# Sequential optimisation of a nanobody against a D-alanyl-D-alanine carboxypeptidase

The target is D-alanyl-D-alanine carboxypeptidase from a member of the Flavobacteriales, possibly a single domain of the full protein. Enzymes of this family trim the peptide stems of the bacterial cell wall. The binder is a nanobody of 122 residues. Structures and binding outcomes alike are computed here, not measured in any experiment.

Target sequence: MRVCAIIFFFIITTLGHSQYTKEELLGRFDPETHSDFVRIKTEYANHPNHYLRKEVAEAFYKMAQAAQRDGITLTIVSSTRNYARQKTIWENKYHKFAGTPFDRVHRILQYSSMPGTSRHHWGTDFDLNSVDPEYFNTPAGQRVYKWLRENAWKYGFFQPYTSFDDTRSSGYFEEKWHWSYKPLADLFLWAYRLMVSYDDIYGFSGAEIAKSLNVIDNYVLSILPEER

Starting nanobody sequence: QVQLQESGGGLVQAGGSLRLSCAASGTISSNSKMGWYRQAPGKEREFVATIYRGGRAIYADSVKGRFTISRDNAKNTVYLQMNSLKPEDTAVYYCAVIAPPRSRFQDVIYYWGQGTQVTVSS

This is the structural model for those sequences.
């Protein structure tokens, strides 16, 4: 009983410190200097400054090598984004739109995340090949997406933002480019549900609208249901 | 190309109800949403409600608890049940199909109906 309690406490403390801190869930860190992150090898990326958690990078390399053997090239075009990077993206979009704060926020949320609410904060998620939907309507993009749907699960990856159907009922439009390392991402999602509230969503234009749109429930938590 | 036709508008006394319908012709992508917007005289068009293919709905705060959006995917039709109507609900109501942008750096694509007038008398 004493040994089990010591081991349990040690595991919880370690996980809570490195993986489940509220600041890491919200993206309030620098992936370049974080000990759990690594720079992605340039042969797998569109530029040299991509970072992922070590376990995610290793799984991705295995998937990318398997894809290459099947004639499919997987290239990371977006990876970990911290709070400051996501805020810059958000503010640029917010200030381009006219209308009420509600109208602006609702338009942006259909395809972009509020700072502190992106899965890209966790170091478990990346975008592959192109973030333009029209790429995936080309023959090449269709082959890439088909390969990912059929094979990514073998390497621990899934698509969180599938098409709207009976299995996903809300959230962002479909993102065929966005893939997530389930073994870690599910732990971060669980921790987010427990530790983050609307009091943590502030400091950017339109943040006051987050509760009105149920951003946590409808965008952060609303992903493809667990596979049965 | 999507074409939208609204119906069900009219004159109603405060506290009354109306049900709007919007039929879409053409093919609607499974990755599109349907919704309602409204525009009062001298004001900008404002969001009322959207509904996802799976039935999840998002409402403007001003209509929560009074309005209910629903859809019939087989008929490509969206409905807006408006209860407890107030004079401030008076507007032209527009049906919309909201499609994903062609690039993530661009806005979403809206397809609009012609609108139907709702007038709520005091």
């Amino acid at each position: 009983m004493r040994v089990c309690a010591i081991i349990f406490f040690f595991i919880i403390t370690t996980l809570g410190h490195s993986q489940y801190t509220k600041e890491e869930l919200l993206g309030r860190f620098d992936p370049e200097t974080h000990s759990d992150f690594v720079r992605i090898k340039t042969e797998y990326a569109n530029h040299p400054n991509h970072y992922l958690r070590k376990e995610v990078a290793e799984a991705f390399y295995k998937m990318a090598q398997a894809a290459q053997r099947d004639g499919i090239t997987l290239t990371i075009v977006s990876s970990t984004r911290n709070y400051a990077r996501q805020k810059t993206i958000w503010e640029n979009k917010y200030h381009k739109f006219a209308g009420t704060p509600f109208d602006r926020v609702h338009r942006i949320l259909q395809y972009s995340s509020m700072p502190g609410t992106s899965r890209h904060h966790w170091g478990t998620d990346f975008d592959l090949n192109s973030v333009d939907p029209e790429y995936f309507n080309t023959p090449a993009g269709q082959r890439v997406y088909k390969w990912l749907r059929e094979n990514a699960w073998k390497y621990g990856f899934f698509q969180p933002y599938t098409s709207f159907d009976d299995t996903r009922s809300s959230g962002y439009f479909e993102e065929k480019w966005h893939w997530s390392y389930k073994p870690l991402a599910d732990l971060f999602l669980w921790a987010y549900r427990l530790m983050v509230s609307y009091d943590d969503i502030y400091g950017f234009s339109g943040a006051e609208i987050a509760k009105s749109l149920n951003v946590i429930d409808n965008y952060v938590l609303s992903i493809l249901p667990e596979e049965r | 190309q999507v074409q939208l036709q609204e119906s069900g508008g009219g004159l109603v006394q405060a506290g009354g109800s109306l049900r709007l319908s919007c039929a879409a012709s053409g093919t609607i992508s499974s990755n599109s949403k349907m919704g309602w917007y409204r525009q009062a005289p001298g004001k900008e068009r404002e969001f009322v409600a959207t509904i996802y293919r799976g039935g999840r709905a998002i409402y403007a705060d001003s209509v929560k608890g009074r309005f209910t959006i629903s859809r019939d995917n087989a008929k490509n039709t969206v409905y807006l049940q408006m209860n407890s109507l107030k004079p401030e609900d008076t507007a032209v109501y527009y049906c919309a199909v909201i499609a994903p942008p062609r690039s993530r750096f661009q806005d979403v694509i809206y397809y609009w109906g012609q609108g139907t007038q709702v007038t709520v008398s005091s």

Numbering is sequential along each chain and follows no antibody scheme. The target site combines helical segments, including Lys93, Lys96, His106, Arg107, Gln110 and Tyr111, with loops that contribute Phe97, Asp132, Phe164, Gly171, Phe173 and Glu174. It therefore offers aromatic surface alongside both positive and negative charge. All three CDRs of the nanobody face it. Each variant below is compared with the baseline, meaning the best design so far.

## 1. N31Y + Y52K + R56Y

What N31Y + Y52K + R56Y does to binding, by prediction, is weaken it, and by a large margin. In the baseline, the side chain of CDR1 Asn31 hydrogen-bonds to the backbone of target Glu174. In CDR2, Tyr52 packs on target Phe164, Ser169 and Ser170 and bonds to the backbone of Gly171, while Arg56 packs on the same two serines and bonds to Asn218. The variant has no reliable predicted pose, so its new contacts cannot be read. Lysine has no aromatic ring to replace that of Tyr52, which may contribute, but the three substitutions are not separated. The baseline stays.

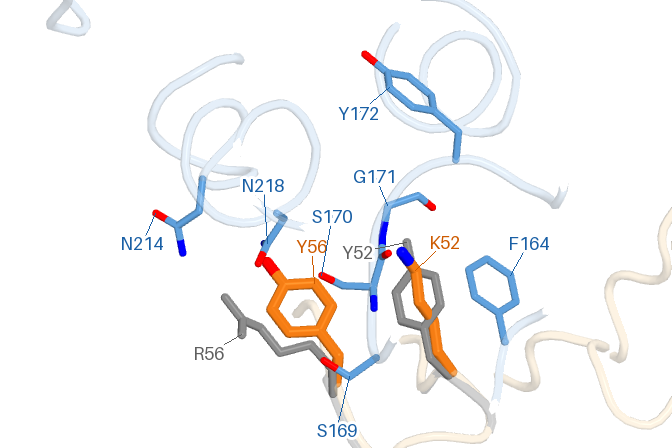
Close-up of Y52K and R56Y laid onto the earlier design's pose, old side chains gray, new ones orange, and target residues including Phe164, Ser169, Ser170, Gly171 and Asn218 blue. Only one of the repeated predictions is pictured each time, with dashes for its possible hydrogen bonds; the description keeps to bonds found in a majority of the models.

## 2. S30N + R53I + Q106R

S30N + R53I + Q106R: binding is predicted to hold steady versus the baseline. CDR1 Ser30 makes only marginal contact with target Ser163 and Phe164, and Asn30 makes none that lasts. CDR2 Arg53 packs on target Phe164 and Asp165, contacts that Ile53 does not keep. In CDR3, the backbone hydrogen bond from residue 106 to target Tyr111 gives way to a slight touch. The likely inference is that these contacts contribute little, although opposing effects could also cancel. The baseline is unchanged.

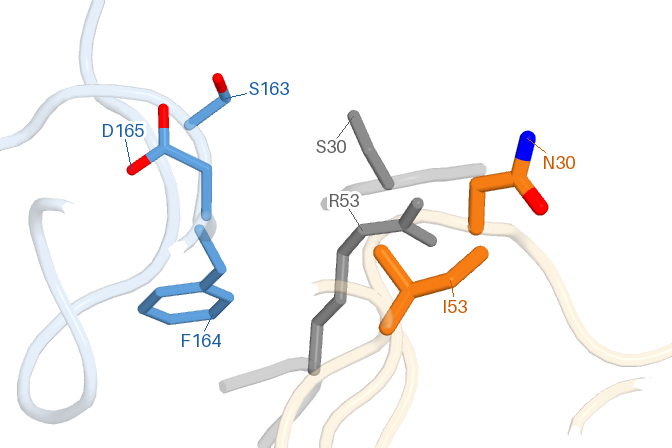
Close-up of R53I and S30N near target Ser163, Phe164 and Asp165.

## 3. S30N

Consider S30N, which is predicted to leave binding alone. Here the substitution stands by itself. Ser30 grazes target Ser163 and Phe164, and Asn30 still grazes Phe164. Both side chains are small, polar and uncharged, so a neutral result is unsurprising. The variant is not carried forward.

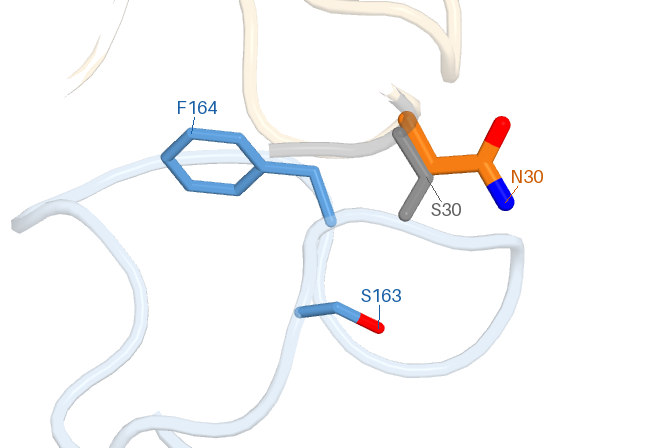
Close-up of S30N near target Ser163 and Phe164.

## 4. V108I

What V108I does to binding is weaken it, according to the prediction. Val108, in CDR3, packs on target Gln110, Tyr111 and Phe173. Isoleucine is equally nonpolar but slightly larger, and the extra bulk may be poorly accommodated. Without a dependable pose for the variant, this remains an inference. The baseline keeps Val108.

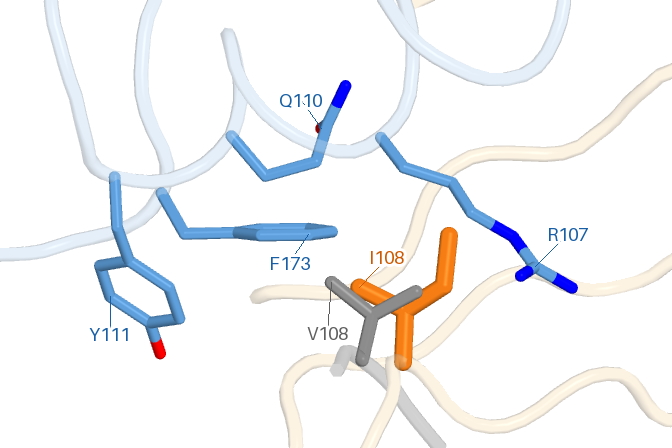
Close-up of V108I near target Arg107, Gln110, Tyr111 and Phe173.

## 5. Y52F + P100F + V108I

Y52F + P100F + V108I: binding is predicted to deteriorate sharply versus the baseline. Tyr52 combines packing on target Phe164, Ser169 and Ser170 with a hydrogen bond to the backbone of Gly171. Phenylalanine keeps the ring but lacks the hydroxyl needed for that bond. Pro100, in CDR3, packs on target Phe173. V108I is already unfavorable alone, so it may account for part of the loss; the shares of the other two are unknown, and the pose is again unreliable. The baseline stands.

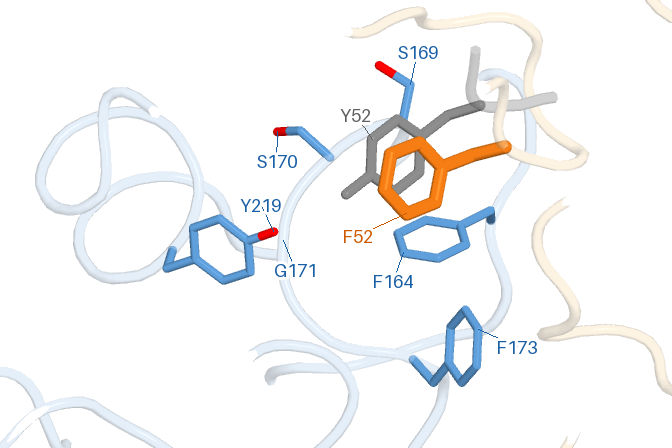
Close-up of Y52F near target Phe164, Ser169, Ser170, Gly171, Phe173 and Tyr219.

## 6. K33T

Consider K33T, which is predicted to improve binding by a large margin. CDR1 Lys33 hydrogen-bonds to target Gln110 and packs on Gln110, Phe164 and Phe173. Thr33 retains only the packing on Phe164. The contact list shrinks, so it does not explain the gain. One plausible reason is that a charged side chain is costly to bury beside two phenylalanines, and threonine removes that charge. The variant becomes the new baseline, with Thr33 in place.

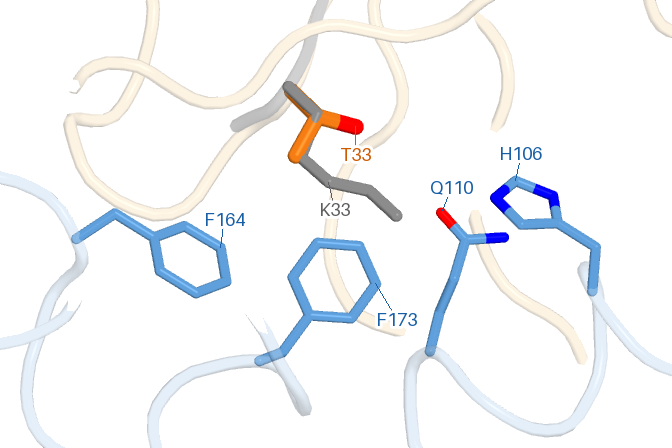
Close-up of K33T near target His106, Gln110, Phe164 and Phe173.

## 7. Q106R

What Q106R does to binding is leave it as is, again by prediction. In the new baseline, Gln106 only brushes target Tyr111. Arg106 makes a backbone hydrogen bond to that residue, while neighboring Val108 loses its packing on target Phe173. These changes may offset each other. Because the bond comes from the backbone, it says little in favor of the arginine side chain. The baseline retains Gln106.

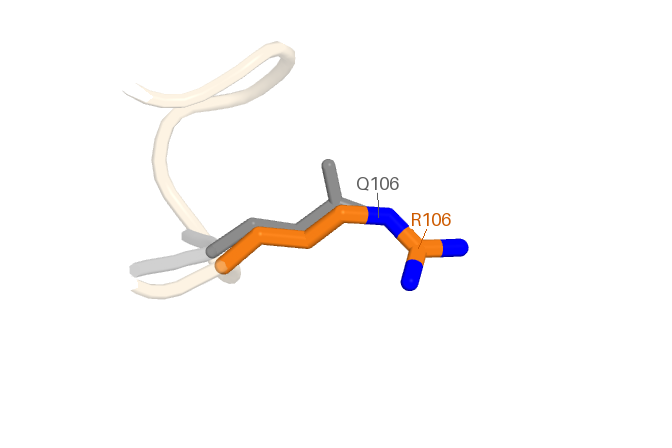
Close-up of Q106R, with no target residue close enough to be drawn.

## 8. I58E + P100K + V108I

I58E + P100K + V108I: binding is predicted to fall far below the baseline. CDR2 Ile58 packs on target His106, Pro100 on Phe173, and Val108 on Tyr111 and Phe173. The variant puts charged side chains at two of these nonpolar positions, a likely penalty, and also includes V108I, unfavorable by itself in the earlier background. No trustworthy pose emerges, and the individual effects cannot be divided. The baseline is kept.

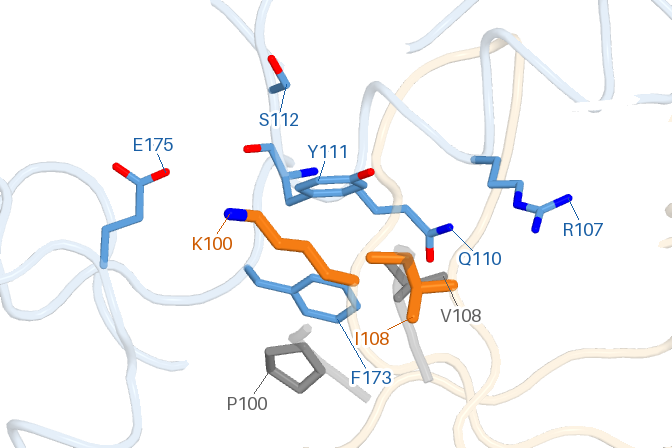
Close-up of V108I and P100K laid onto the earlier design's pose, near target Arg107, Gln110, Tyr111 and Phe173.

## 9. T33I + V108L

Consider T33I + V108L, which is predicted to worsen binding. Ile33 packs on target Phe173 instead of Phe164. Leu108 keeps Tyr111 and Phe173 and adds Arg107 and Gln110. Elsewhere, Asn31 exchanges its packing on Glu174 for a side-chain hydrogen bond to the backbone of Phe164, and the backbone of Arg102 bonds to that of Glu134. Contacts increase overall, so they do not account for the loss, nor can it be assigned to either substitution. The baseline remains.

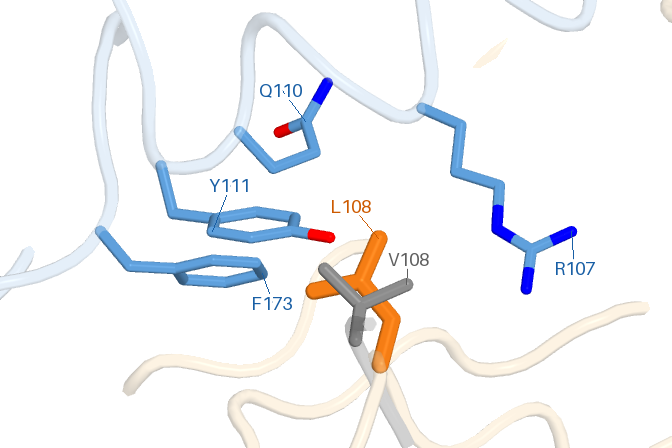
Close-up of V108L near target Arg107, Gln110, Tyr111 and Phe173.

## 10. N31Y + F105S

What N31Y + F105S does to binding is weaken it greatly, the model predicts. Asn31 packs on target Phe173 and Glu174, whereas Tyr31 only skims them and Phe164. In CDR3, residue 105 keeps its backbone hydrogen bond to target Lys96, but serine gives up the large aromatic side chain. Tyr52 also exchanges its bond to the Gly171 backbone for one to Tyr219. Loss of nonpolar surface at position 105 may matter, but the pair is not resolved. Neither substitution is adopted.

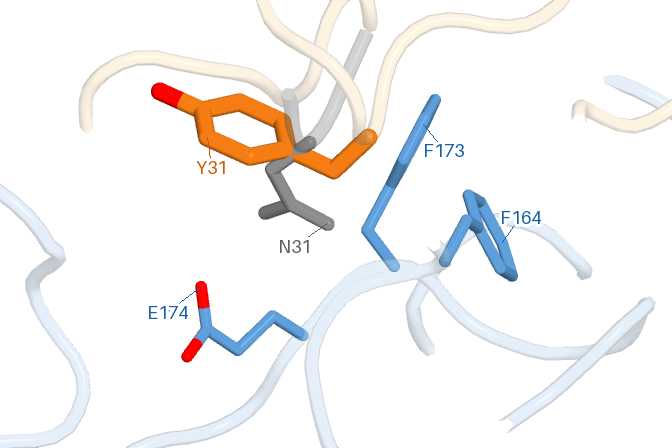
Close-up of N31Y near target Phe164, Phe173 and Glu174.

## 11. V108G

V108G: binding is predicted to deteriorate versus the baseline. Val108 packs on target Tyr111 and Phe173. Glycine has no side chain to do so, and offers only a backbone hydrogen bond to Gln110. Thr33 also loses Phe164, and Tyr52 its bond to the Gly171 backbone. New contacts, including packing of Pro101 on Phe173, apparently do not compensate. The missing nonpolar side chain is the simplest explanation. Val108 stays.

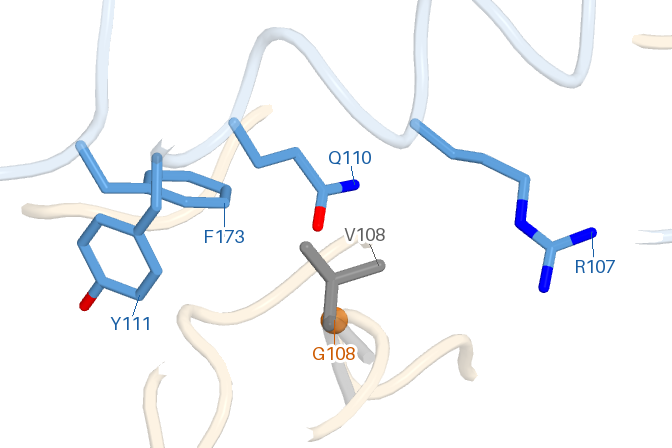
Close-up of V108G near target Arg107, Gln110, Tyr111 and Phe173.

## 12. D107F

Consider D107F, which is predicted to worsen binding severely. The binder's Asp107, in CDR3, packs on target Phe97 and forms a salt bridge with the target's Arg107. Phenylalanine carries no charge and cannot form that bridge. The variant's pose is too uncertain to show what replaces it, but loss of the charge pairing is a reasonable inference. The baseline holds.

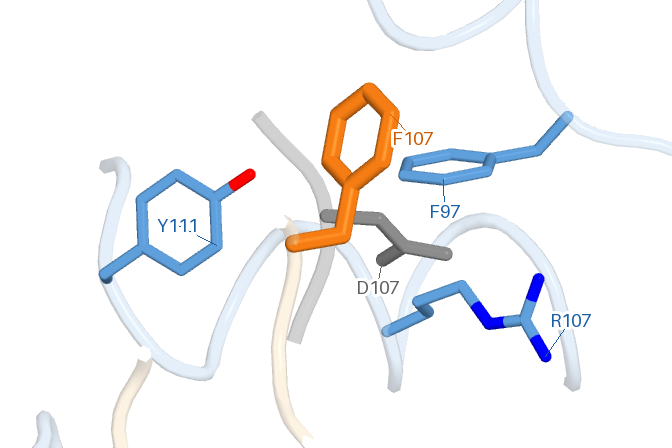
Close-up of D107F near target Phe97, Arg107 and Tyr111.

## 13. S30N + T33L + R53I

What S30N + T33L + R53I does to binding is strengthen it, in the model's prediction. Asn30 remains at the margin of the interface, near target Ser163 and Phe164. Leu33 packs on Gln110 rather than Phe164, and Ile53 keeps the packing on Phe164 but not on Asp165. Val108 loses Phe173. S30N is neutral alone in an earlier background, but nothing here isolates T33L or R53I. More nonpolar surface near Phe164 may help. All three substitutions enter the new baseline.

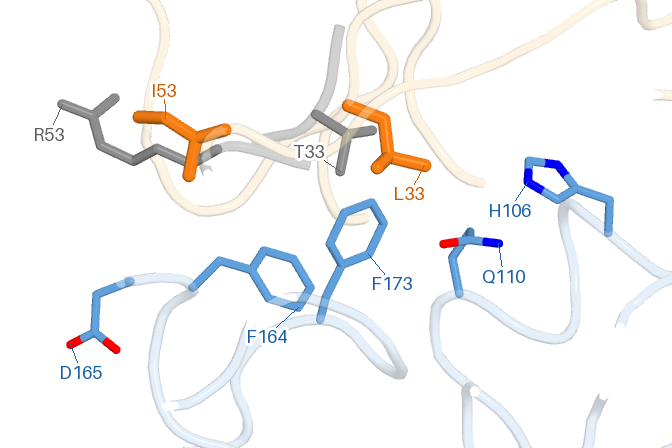
Close-up of T33L and R53I near target His106, Gln110, Phe164, Asp165 and Phe173.

## 14. N30F

N30F: binding is predicted to deteriorate versus the baseline. Phe30 merely grazes target Ser163 and Phe164, as Asn30 does, so the added aromatic bulk gains no firm contact. Next to it, Asn31 loses its packing on Phe173 and Glu174 and exchanges its bond to the Glu174 backbone for one to that residue's side chain. Disturbance of Asn31 by the larger neighbor is a possible cause. Asn30 is retained.

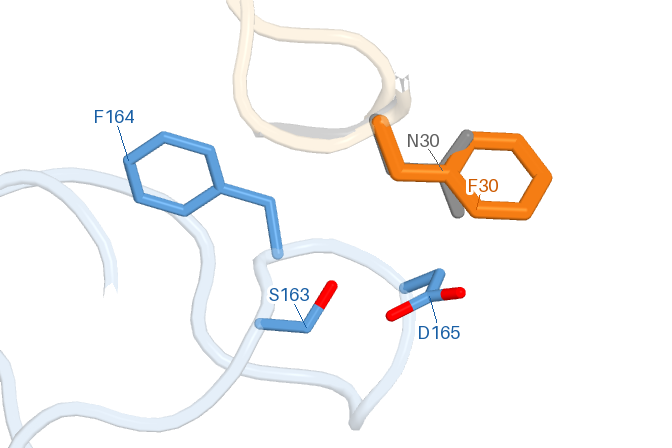
Close-up of N30F near target Ser163, Phe164 and Asp165.

## 15. P101K + R102S

Consider P101K + R102S, which is predicted to improve binding. In CDR3, Pro101 packs on target Tyr111, while Lys101 only skims Pro133. Arg102 lightly touches Asp132, Pro133 and Glu134; Ser102 instead hydrogen-bonds to Asp132, joined by a backbone bond from Ser103. Leu33 now packs on Phe173 rather than Gln110, although Arg104 loses Val131 and Gln106 its backbone bond to Tyr111. The polar contacts at Asp132 may favor the variant, but the pair is not separated. Both substitutions are carried forward.

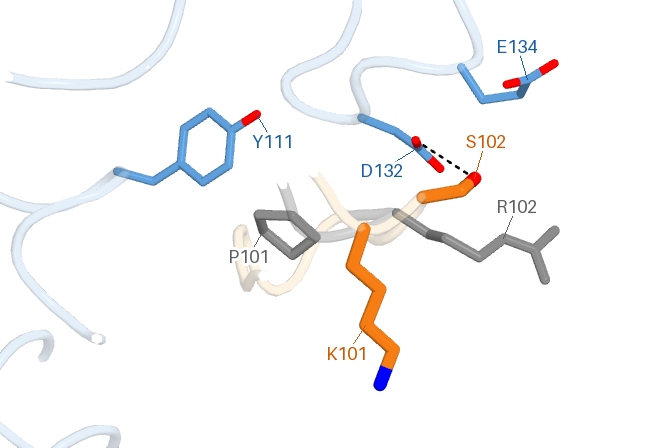
Close-up of R102S and P101K near target Tyr111, Asp132 and Glu134.

## The final design

This last variant is the overall best, predicted to bind far better than the starting nanobody. It differs from the start by S30N, K33L, R53I, P101K and R102S.

Final nanobody sequence: QVQLQESGGGLVQAGGSLRLSCAASGTISNNSLMGWYRQAPGKEREFVATIYIGGRAIYADSVKGRFTISRDNAKNTVYLQMNSLKPEDTAVYYCAVIAPKSSRFQDVIYYWGQGTQVTVSS

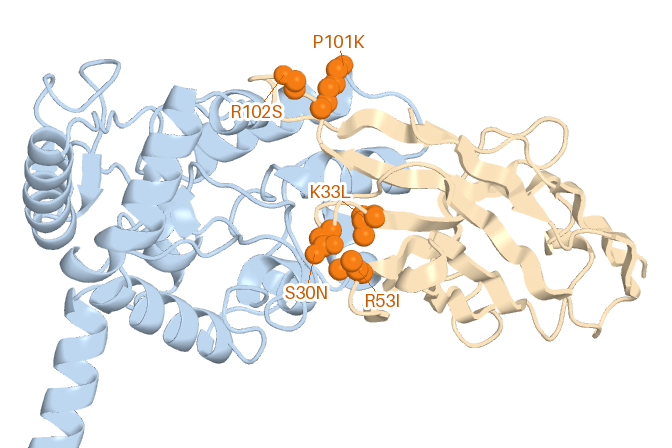
The whole final complex, target pale blue and binder pale orange, with the side chains that differ from the start as orange spheres.

## What this target wants from a binder

The predictions favor a compact nonpolar residue at position 108, facing target Tyr111 and Phe173. Valine is the best choice tried: isoleucine and glycine are each worse alone, and leucine is worse alongside T33I. At position 107, they favor a negative charge to pair with the target's Arg107, and an aromatic replacement is best avoided.

Position 33 favors an uncharged side chain over lysine. Threonine is a clear gain alone; leucine belongs to a favorable trio, and isoleucine to an unfavorable pair. Near Phe164, isoleucine at 53 is compatible with good predicted binding, though never tested alone. Position 30 accepts small polar residues but not phenylalanine.

Tyr52, with its ring and hydroxyl, and Asn31 are best kept, as are Arg56, Ile58, Pro100 and Phe105. Every variant altering any of these is much worse, but always in combination, so their individual importance is unproven. Position 106 tolerates glutamine or arginine. Around Asp132, the pairing of Lys101 with Ser102 is favored, with the contribution of each still open.